The target was a PepSY domain-containing protein from an unclassified Candidatus Bathyarchaeota archaeon, possibly represented by only one of its domains.

Target sequence: MTQKSLADSVERERSQAEAGAREFIKQKHSRVERIFLRTVYRERNTWVLHGEVQFKRAYFFGAERSFRLQINPETGEVASYEEHAVSRRNEVK

The binder was an antibody Fv, with its heavy chain (HC) and light chain (LC) each numbered sequentially.

Starting sequences: VH: EVQLVESGGGLVQPGGSLRLSCATSGYTFGIYSMHWVRQAPGKGLEWVASINPKYDVPNYNQRFKGRFTISLDKSKRTAYLQMNSLRAEDTAVYYCASKTKYGLDYWGQGTLVTVSS VL: DIQMTQSPSSLSASVGDRVTITCRASQSLIGLLRRPVHWYQQKPGKAPKVLISYVSRLQSGVPSRFSGSGSGTDFTLTISSLQPEDFATYYCQHSYFFRATFGQGTKVEIK

This is the structural model for those sequences.
């Protein structure tokens, strides 16, 4: 496999992992408005994706959450998923 | 011994609803995703839906989204397929199956759903 | 989603013949380190059974006359010496992320 062919293969795999992550998050939550993928990298045998999800909504505090998601590229399964509330300056509780 | 047993199939009129059940025993439940696959008489296999038991994340063949809902009851080790607004084209044997690292590895015997006037 | 197209739709062969069934993916699977392409056998009135996982991994208890190969978009199932018990319909399947897509099936009839 040539050097360019390897790079193309890795890029296709990354794109598939990103698509899988977006679909997982859309299925896990209702009312998803937008998903940002901030950092995407491969760690040994998994893809690690960090980002933020924004929700359609008016009255909920914390309309944005950060996430970390790991996908096994061989099976397409989500190996782990974590979410955290995003604190905002000057938010009224 | 891993076993999957479907139930809830039967005859229903167009526009009606049915809920299929997939009772499981052994070590399959809660490890890997649970799937529904259907097969119309004389036709091939068609994937319907799956659910990730760890995160309760459902996935659907887009042909069925909005009409069919997959769910789990972990305490009963049972998966469900709620089918609404049924049409004649939904007539099929419905299988539940469990995905392992080797594919859809465990299958039930199937339950027949017939949608007819 | 990725579509899987099988050929032939059916075939008729004699005991002892070499049989080849092909399956073509609508998009290249080269980007995956392992290709989640599986082969299933289904006999009339029975649930499907996994024969081969990840293109070429023969499942436990499956006779060695069954083999799988392929890359990119093209995958094959081969039965090296057809036996009477191999009368069945065969399906390829792509299993990627949370989804599964079956080929339309190949019915193998024994003459």
């Amino acid at each position: 496999m040539t050097q360019k062919s390897l790079a193309d293969s890795v890029e296709r795999e990354r794109s598939q992992a990103e698509a899988g992550a977006r679909e997982f998050i859309k299925q896990k939550h209702s009312r998803v408005e937008r998903i940002f993928l901030r950092t995407v990298y491969r760690e040994r045998n998994t893809w690690v994706l960090h980002g933020e999800v924004q929700f359609k909504r008016a009255y909920f505090f914390g309309a944005e959450r950060s996430f970390r998601l790991q996908i096994n590229p061989e099976t397409g399964e989500v190996a782990s998923y974590e979410e955290h509330a995003v604190s905002r300056r000057n938010e009224v509780k | 011994e891993v076993q999957l047993v479907e139930s809830g199939g039967g005859l229903v009129q167009p526009g009606g609803s049915l809920r299929l059940s997939c009772a499981t025993s052994g070590y399959t439940f809660g490890i890997y995703s649970m799937h529904w696959v259907r097969q119309a008489p004389g036709k091939g296999l068609e994937w319907v839906a799956s659910i990730n038991p760890k995160y309760d994340v459902p996935n659907y063949n887009q042909r069925f989204k909005g009409r069919f809902t997959i769910s789990l009851d972990k305490s009963k080790r049972t998966a469900y397929l709620q089918m609404n607004s049924l049409r004649a084209e939904d007539t099929a044997v419905y299988y539940c199956a469990s995905k392992t690292k080797y594919g859809l590895d465990y299958w039930g015997q199937g339950t027949l759903v017939t949608v007819s006037s | 989603d990725i579509q899987m197209t099988q050929s032939p739709s059916s075939l008729s062969a004699s005991v002892g013949d070499r049989v080849t069934i092909t399956c073509r993916a609508s998009q290249s699977l080269i980007g995956l380190l392992r290709r989640p392409v599986h082969w299933y056998q289904q006999k009339p009135g029975k649930a499907p059974k996994v024969l081969i996982s990840y293109v070429s991994r023969l499942q436990s208890g499956v006779p060695s006359r069954f083999s799988g190969s392929g890359s990119g978009t093209d995958f094959t199932l081969t039965i090296s010496s057809l036996q009477p018990e191999d009368f069945a319909t065969y399906y390829c399947q792509h299993s990627y992320f949370f989804r599964a897509t079956f080929g339309q099936g190949t019915k193998v009839e024994i003459k």

The modelled site comprised a helical face running from R12 to K28, a loop from N72 to V78, and the strand residues W47, I71 and A79 to Y81. Binder residues are prefixed HC or LC throughout, and unprefixed residues belong to the target. All structures and outcomes came from computational prediction, and none was measured. Each mutant was built on and compared with the template, the best design at that point.

LC P36->R was predicted to improve binding greatly. The starting design could not be placed reliably on the target, whereas the new CDR-L1 arginine lay against T75 and hydrogen bonded to the backbone of P73, E74 and T75. Its long side chain offered hydrogen bond donors that proline lacks, and probably anchored the binder to the loop's carbonyls. This mutant became the template.

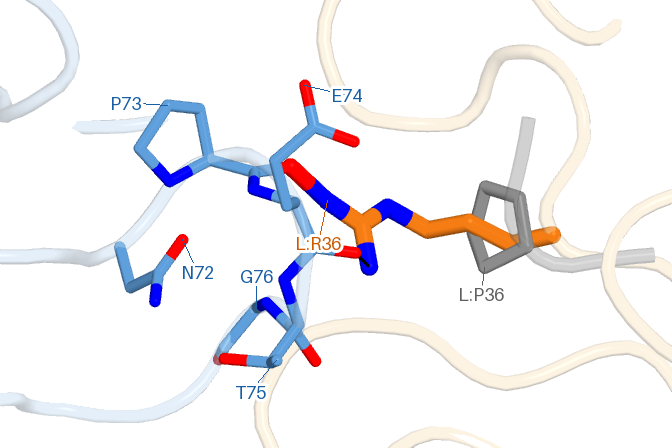
LC P36->R is shown beside target residues N72 to G76, with the old side chain gray, the new one orange and the target blue. Throughout, dashed lines are the polar contacts of just the one model drawn; the text goes by what most predictions agree on, which may be fewer bonds.

HC Y55->F left predicted binding essentially unchanged, and the template was kept. The CDR-H2 tyrosine had rested on F24, S80 and Y81, bonding to the Y81 backbone and, through its own backbone, to K28. Phenylalanine lost the Y81 bond but kept the rest and reached V78, suggesting that the ring mattered more than the hydroxyl.

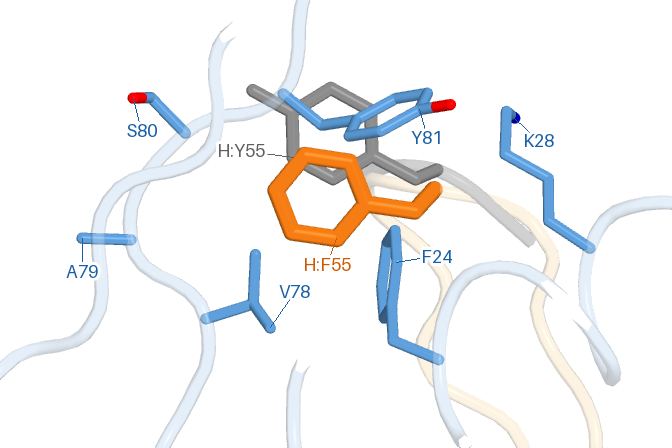
HC Y55->F is shown with target F24, K28 and V78 to Y81.

HC Y55->L with LC I30->Q underperformed in silico and was set aside. Leucine touched F24, V78 and S80 but lost Y81 and K28. The CDR-L1 glutamine preserved isoleucine's contacts with R12 and Q16 and added a hydrogen bond to R12. The missing ring was thus the likelier cause, although the mutations were not separated.

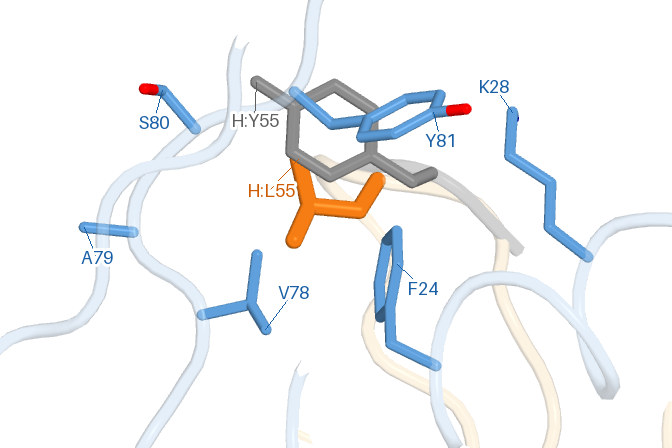
HC Y55->L is shown among target F24, K28 and V78 to Y81.

For HC Y55->R with LC L33->I, the predicted effect was strongly negative. No dependable binding arrangement emerged, so new contacts could not be read. LC L33 had only grazed Q16, which pointed tentatively to the flexible, charged arginine as a poor partner for the rings of F24 and Y81.

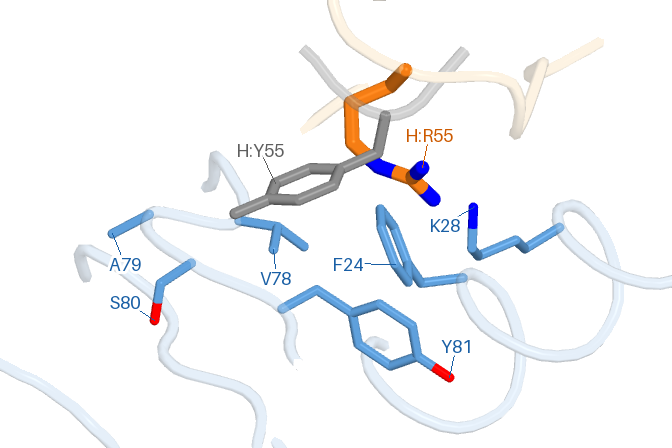
HC Y55->R is overlaid on the template's pose near target F24, K28 and Y81.

HC Y55->K with HC P58->N made the design far less likely to bind, by the model, which could no longer place it reliably. The pair removed both the aromatic ring and a proline that had rested on Q27 and may have stiffened CDR-H2. Either loss could have been responsible.

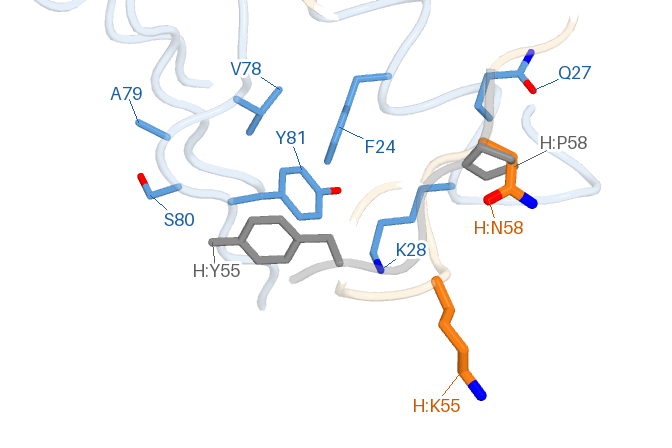
HC Y55->K and HC P58->N are overlaid on the template's pose near target F24, Q27, K28 and Y81.

HC Y55->S with LC F98->L was predicted to impair binding severely, and left the binder's position uncertain. LC F98, in CDR-L3, had covered E77 and V78. Shrinking both aromatic residues plausibly removed too much packing from adjoining parts of the site.

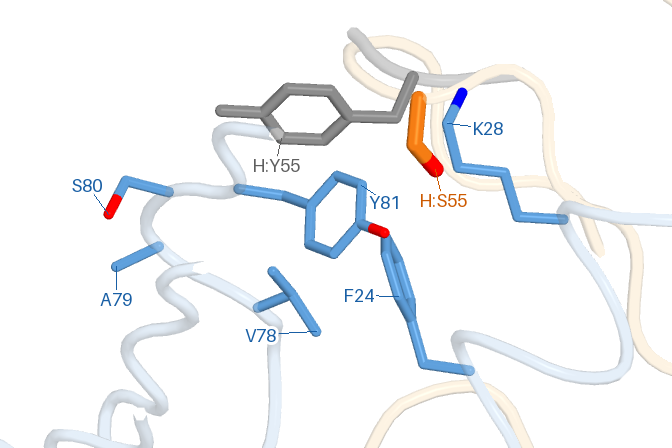
HC Y55->S is overlaid on the template's pose beside target F24, S80 and Y81.

LC I30->P underperformed by a wide margin in silico, yielding no trustworthy complex. Isoleucine had leaned on R12 while its backbone bonded to Q16. Proline restricts backbone geometry and may have disturbed both that packing and the shape of CDR-L1.

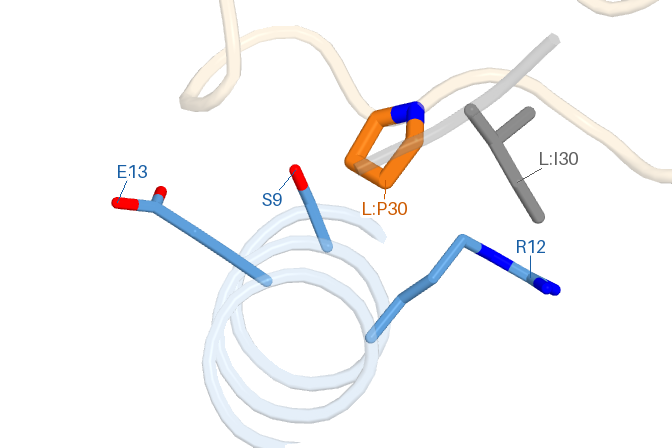
LC I30->P is shown near target S9, R12 and E13.

The predicted effect of HC I31->L with LC F97->Y was negative. HC position 31 made no lasting target contact in either form. LC F97 had packed against G20 and I71, while tyrosine kept G20, lost I71 and bonded to the Q16 backbone. A hydroxyl may have suited this largely nonpolar spot poorly, although an indirect HC effect remained possible.

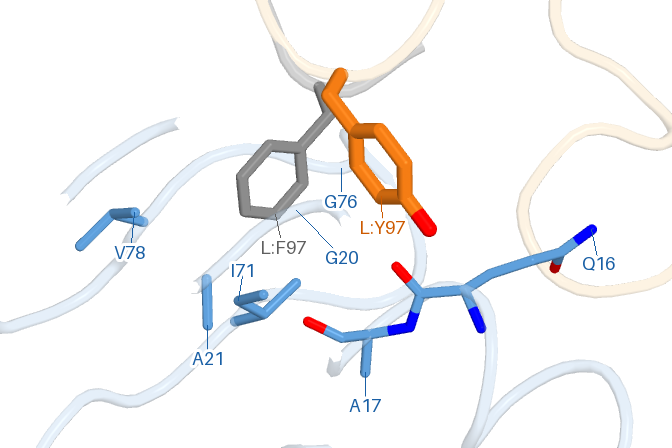
LC F97->Y is shown with target Q16, G20, I71 and their neighbours.

HC V57->W with LC G31->H was much less likely to bind, by the model, and found no settled position. Valine had fitted against F24, Q27 and K28, and glycine had skimmed R12, E13 and Q16. Both replacements added bulk close to the helix, so crowding at either was a reasonable explanation.

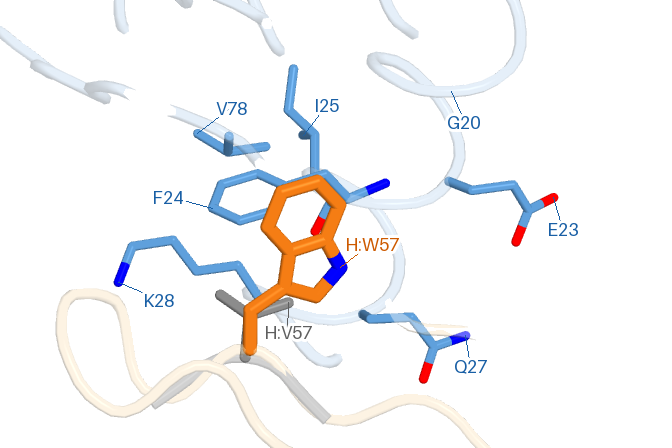
HC V57->W is overlaid on the template's pose against target F24, Q27 and K28.

LC L32->V with LC F97->Y was predicted to impair binding sharply, with no reliable complex to inspect. Leucine had spanned E13, Q16 and A17 on the helix and P73 on the loop. Because the earlier mutant containing LC F97->Y had suffered less, valine's shorter reach probably contributed. The template still carried only LC P36->R.

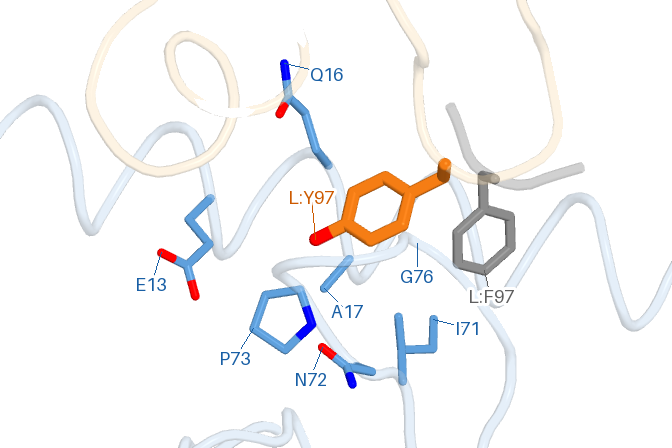
LC F97->Y is shown near target Q16, A17, I71 and P73.

HC F29->S with HC G30->S outperformed the template in silico and replaced it. Neither CDR-H1 position touched the target consistently, before or after. Elsewhere, HC Y32 gained contact with E77 as LC F98 lost it, and LC R36 gave up its bond to E74. These shifts did not clearly explain the gain, which may have reflected a change in loop conformation.

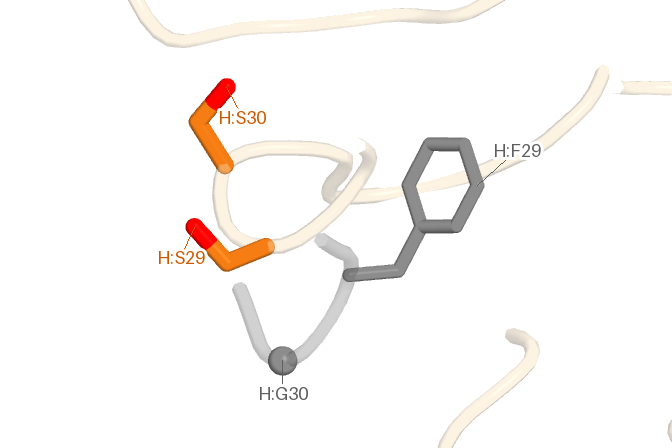
HC F29->S and HC G30->S are shown with no target residue close enough to draw.

HC M34->I with LC I30->P had a negative predicted effect and was not retained. HC position 34 remained without steady target contact. Proline preserved the backbone bond to Q16 but lost the packing against R12, while LC L32 left A17 and LC L33 settled against Q16. This again suggested that proline disturbed CDR-L1, although the penalty was smaller in this background.

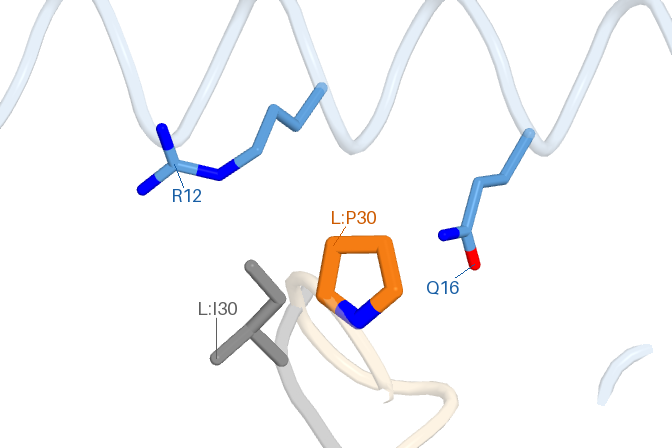
LC I30->P is shown beside target R12 and Q16.

HC Y32->T with HC N59->F was more likely to bind, by the model, and became the template. Threonine maintained tyrosine's contact with E77. Where asparagine had only brushed E23 and Q27, phenylalanine packed against both and against F24. HC Y55 also reached V78, and HC K99 bonded to the T75 backbone. Fuller coverage of the helix was a plausible cause, but neither mutation was tested alone.

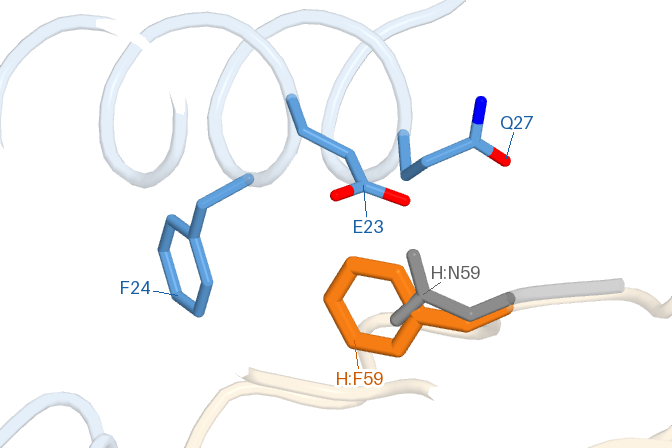
HC N59->F is shown with target E23, F24 and Q27.

HC Y55->E was predicted to impair binding and was discarded. Glutamate kept the hydrogen bonds to K28 and Y81 and still touched F24 and Y81, but lost V78 and S80. This single mutation supported the inference that broad, uncharged packing mattered more here than hydrogen bonding.

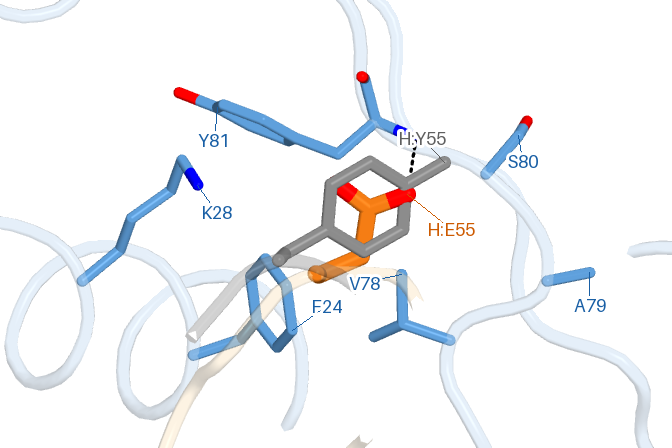
HC Y55->E is shown beside target F24, K28 and V78 to Y81.

LC L33->I with LC R99->K performed about as well as the template in silico and was not adopted. Isoleucine, like leucine, scarcely reached Q16. Lysine lost arginine's packing against E23 but preserved the salt bridge, suggesting that positive charge was the main requirement there.

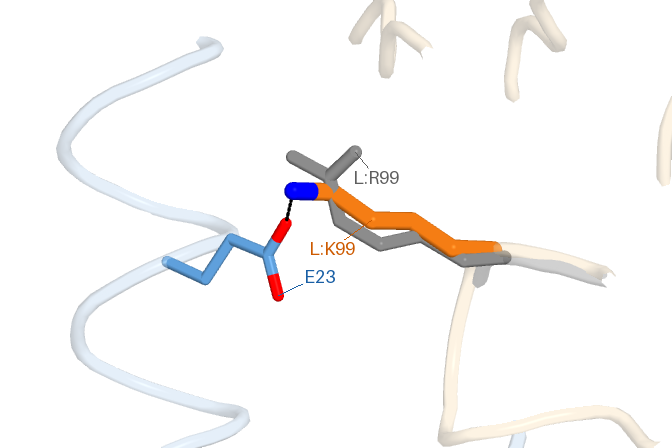
LC R99->K is shown with target E23.

The predicted effect of LC Y54->D was neutral, leaving the template in place. Both side chains at this CDR-L2 position made only glancing contact with E74, although LC R36 gained packing there in the mutant. The position was probably too peripheral for even a like charge to matter much.

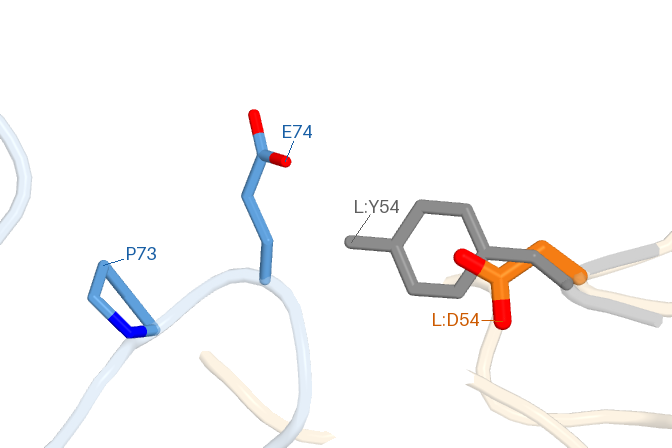
LC Y54->D is shown near target P73 and E74.

The best design overall combined LC P36->R with HC F29->S, HC G30->S, HC Y32->T and HC N59->F. It far outperformed the starting design in silico, although its interface was predicted with only moderate confidence.

Final sequences: VH: EVQLVESGGGLVQPGGSLRLSCATSGYTSSITSMHWVRQAPGKGLEWVASINPKYDVPFYNQRFKGRFTISLDKSKRTAYLQMNSLRAEDTAVYYCASKTKYGLDYWGQGTLVTVSS VL: DIQMTQSPSSLSASVGDRVTITCRASQSLIGLLRRRVHWYQQKPGKAPKVLISYVSRLQSGVPSRFSGSGSGTDFTLTISSLQPEDFATYYCQHSYFFRATFGQGTKVEIK

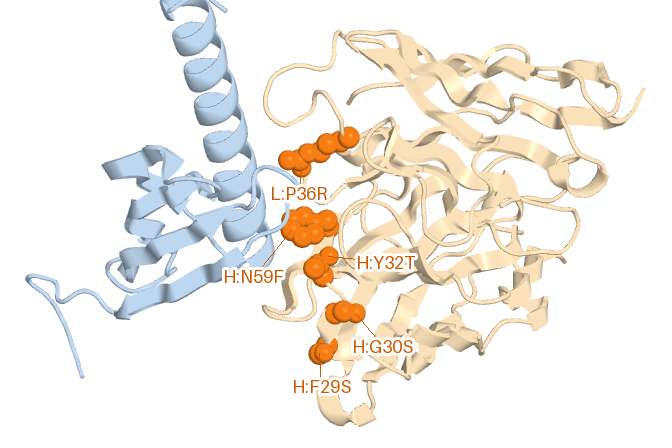
The whole final complex is shown with the target pale blue, the binder pale orange and the side chains that differ from the start as orange spheres.

Taken together, the predictions favored a binder that gripped the target's loop with polar groups and covered its helix and strands with nonpolar ones. At the loop, the best-supported feature was arginine at LC 36, bonding to the P73 and T75 backbone, accompanied by a salt bridge from HC K99 to E77. Around F24, the preferred arrangement was tyrosine or phenylalanine at HC 55, compact HC V57, and the rings of HC F59 and LC F98. Further along the helix, LC I30, LC L32 and LC F97 supplied hydrophobic packing, while positive charges at LC 34 and LC 99 met E13 and E23. Serines at HC 29 and HC 30 were favored as a pair, apparently indirectly. The predictions disfavored proline at LC 30 and loss of the ring at HC 55. On the weaker evidence of paired mutations, they also disfavored added bulk at HC 57 or LC 31, smaller side chains at LC 32 or LC 98, and a hydroxyl at LC 97.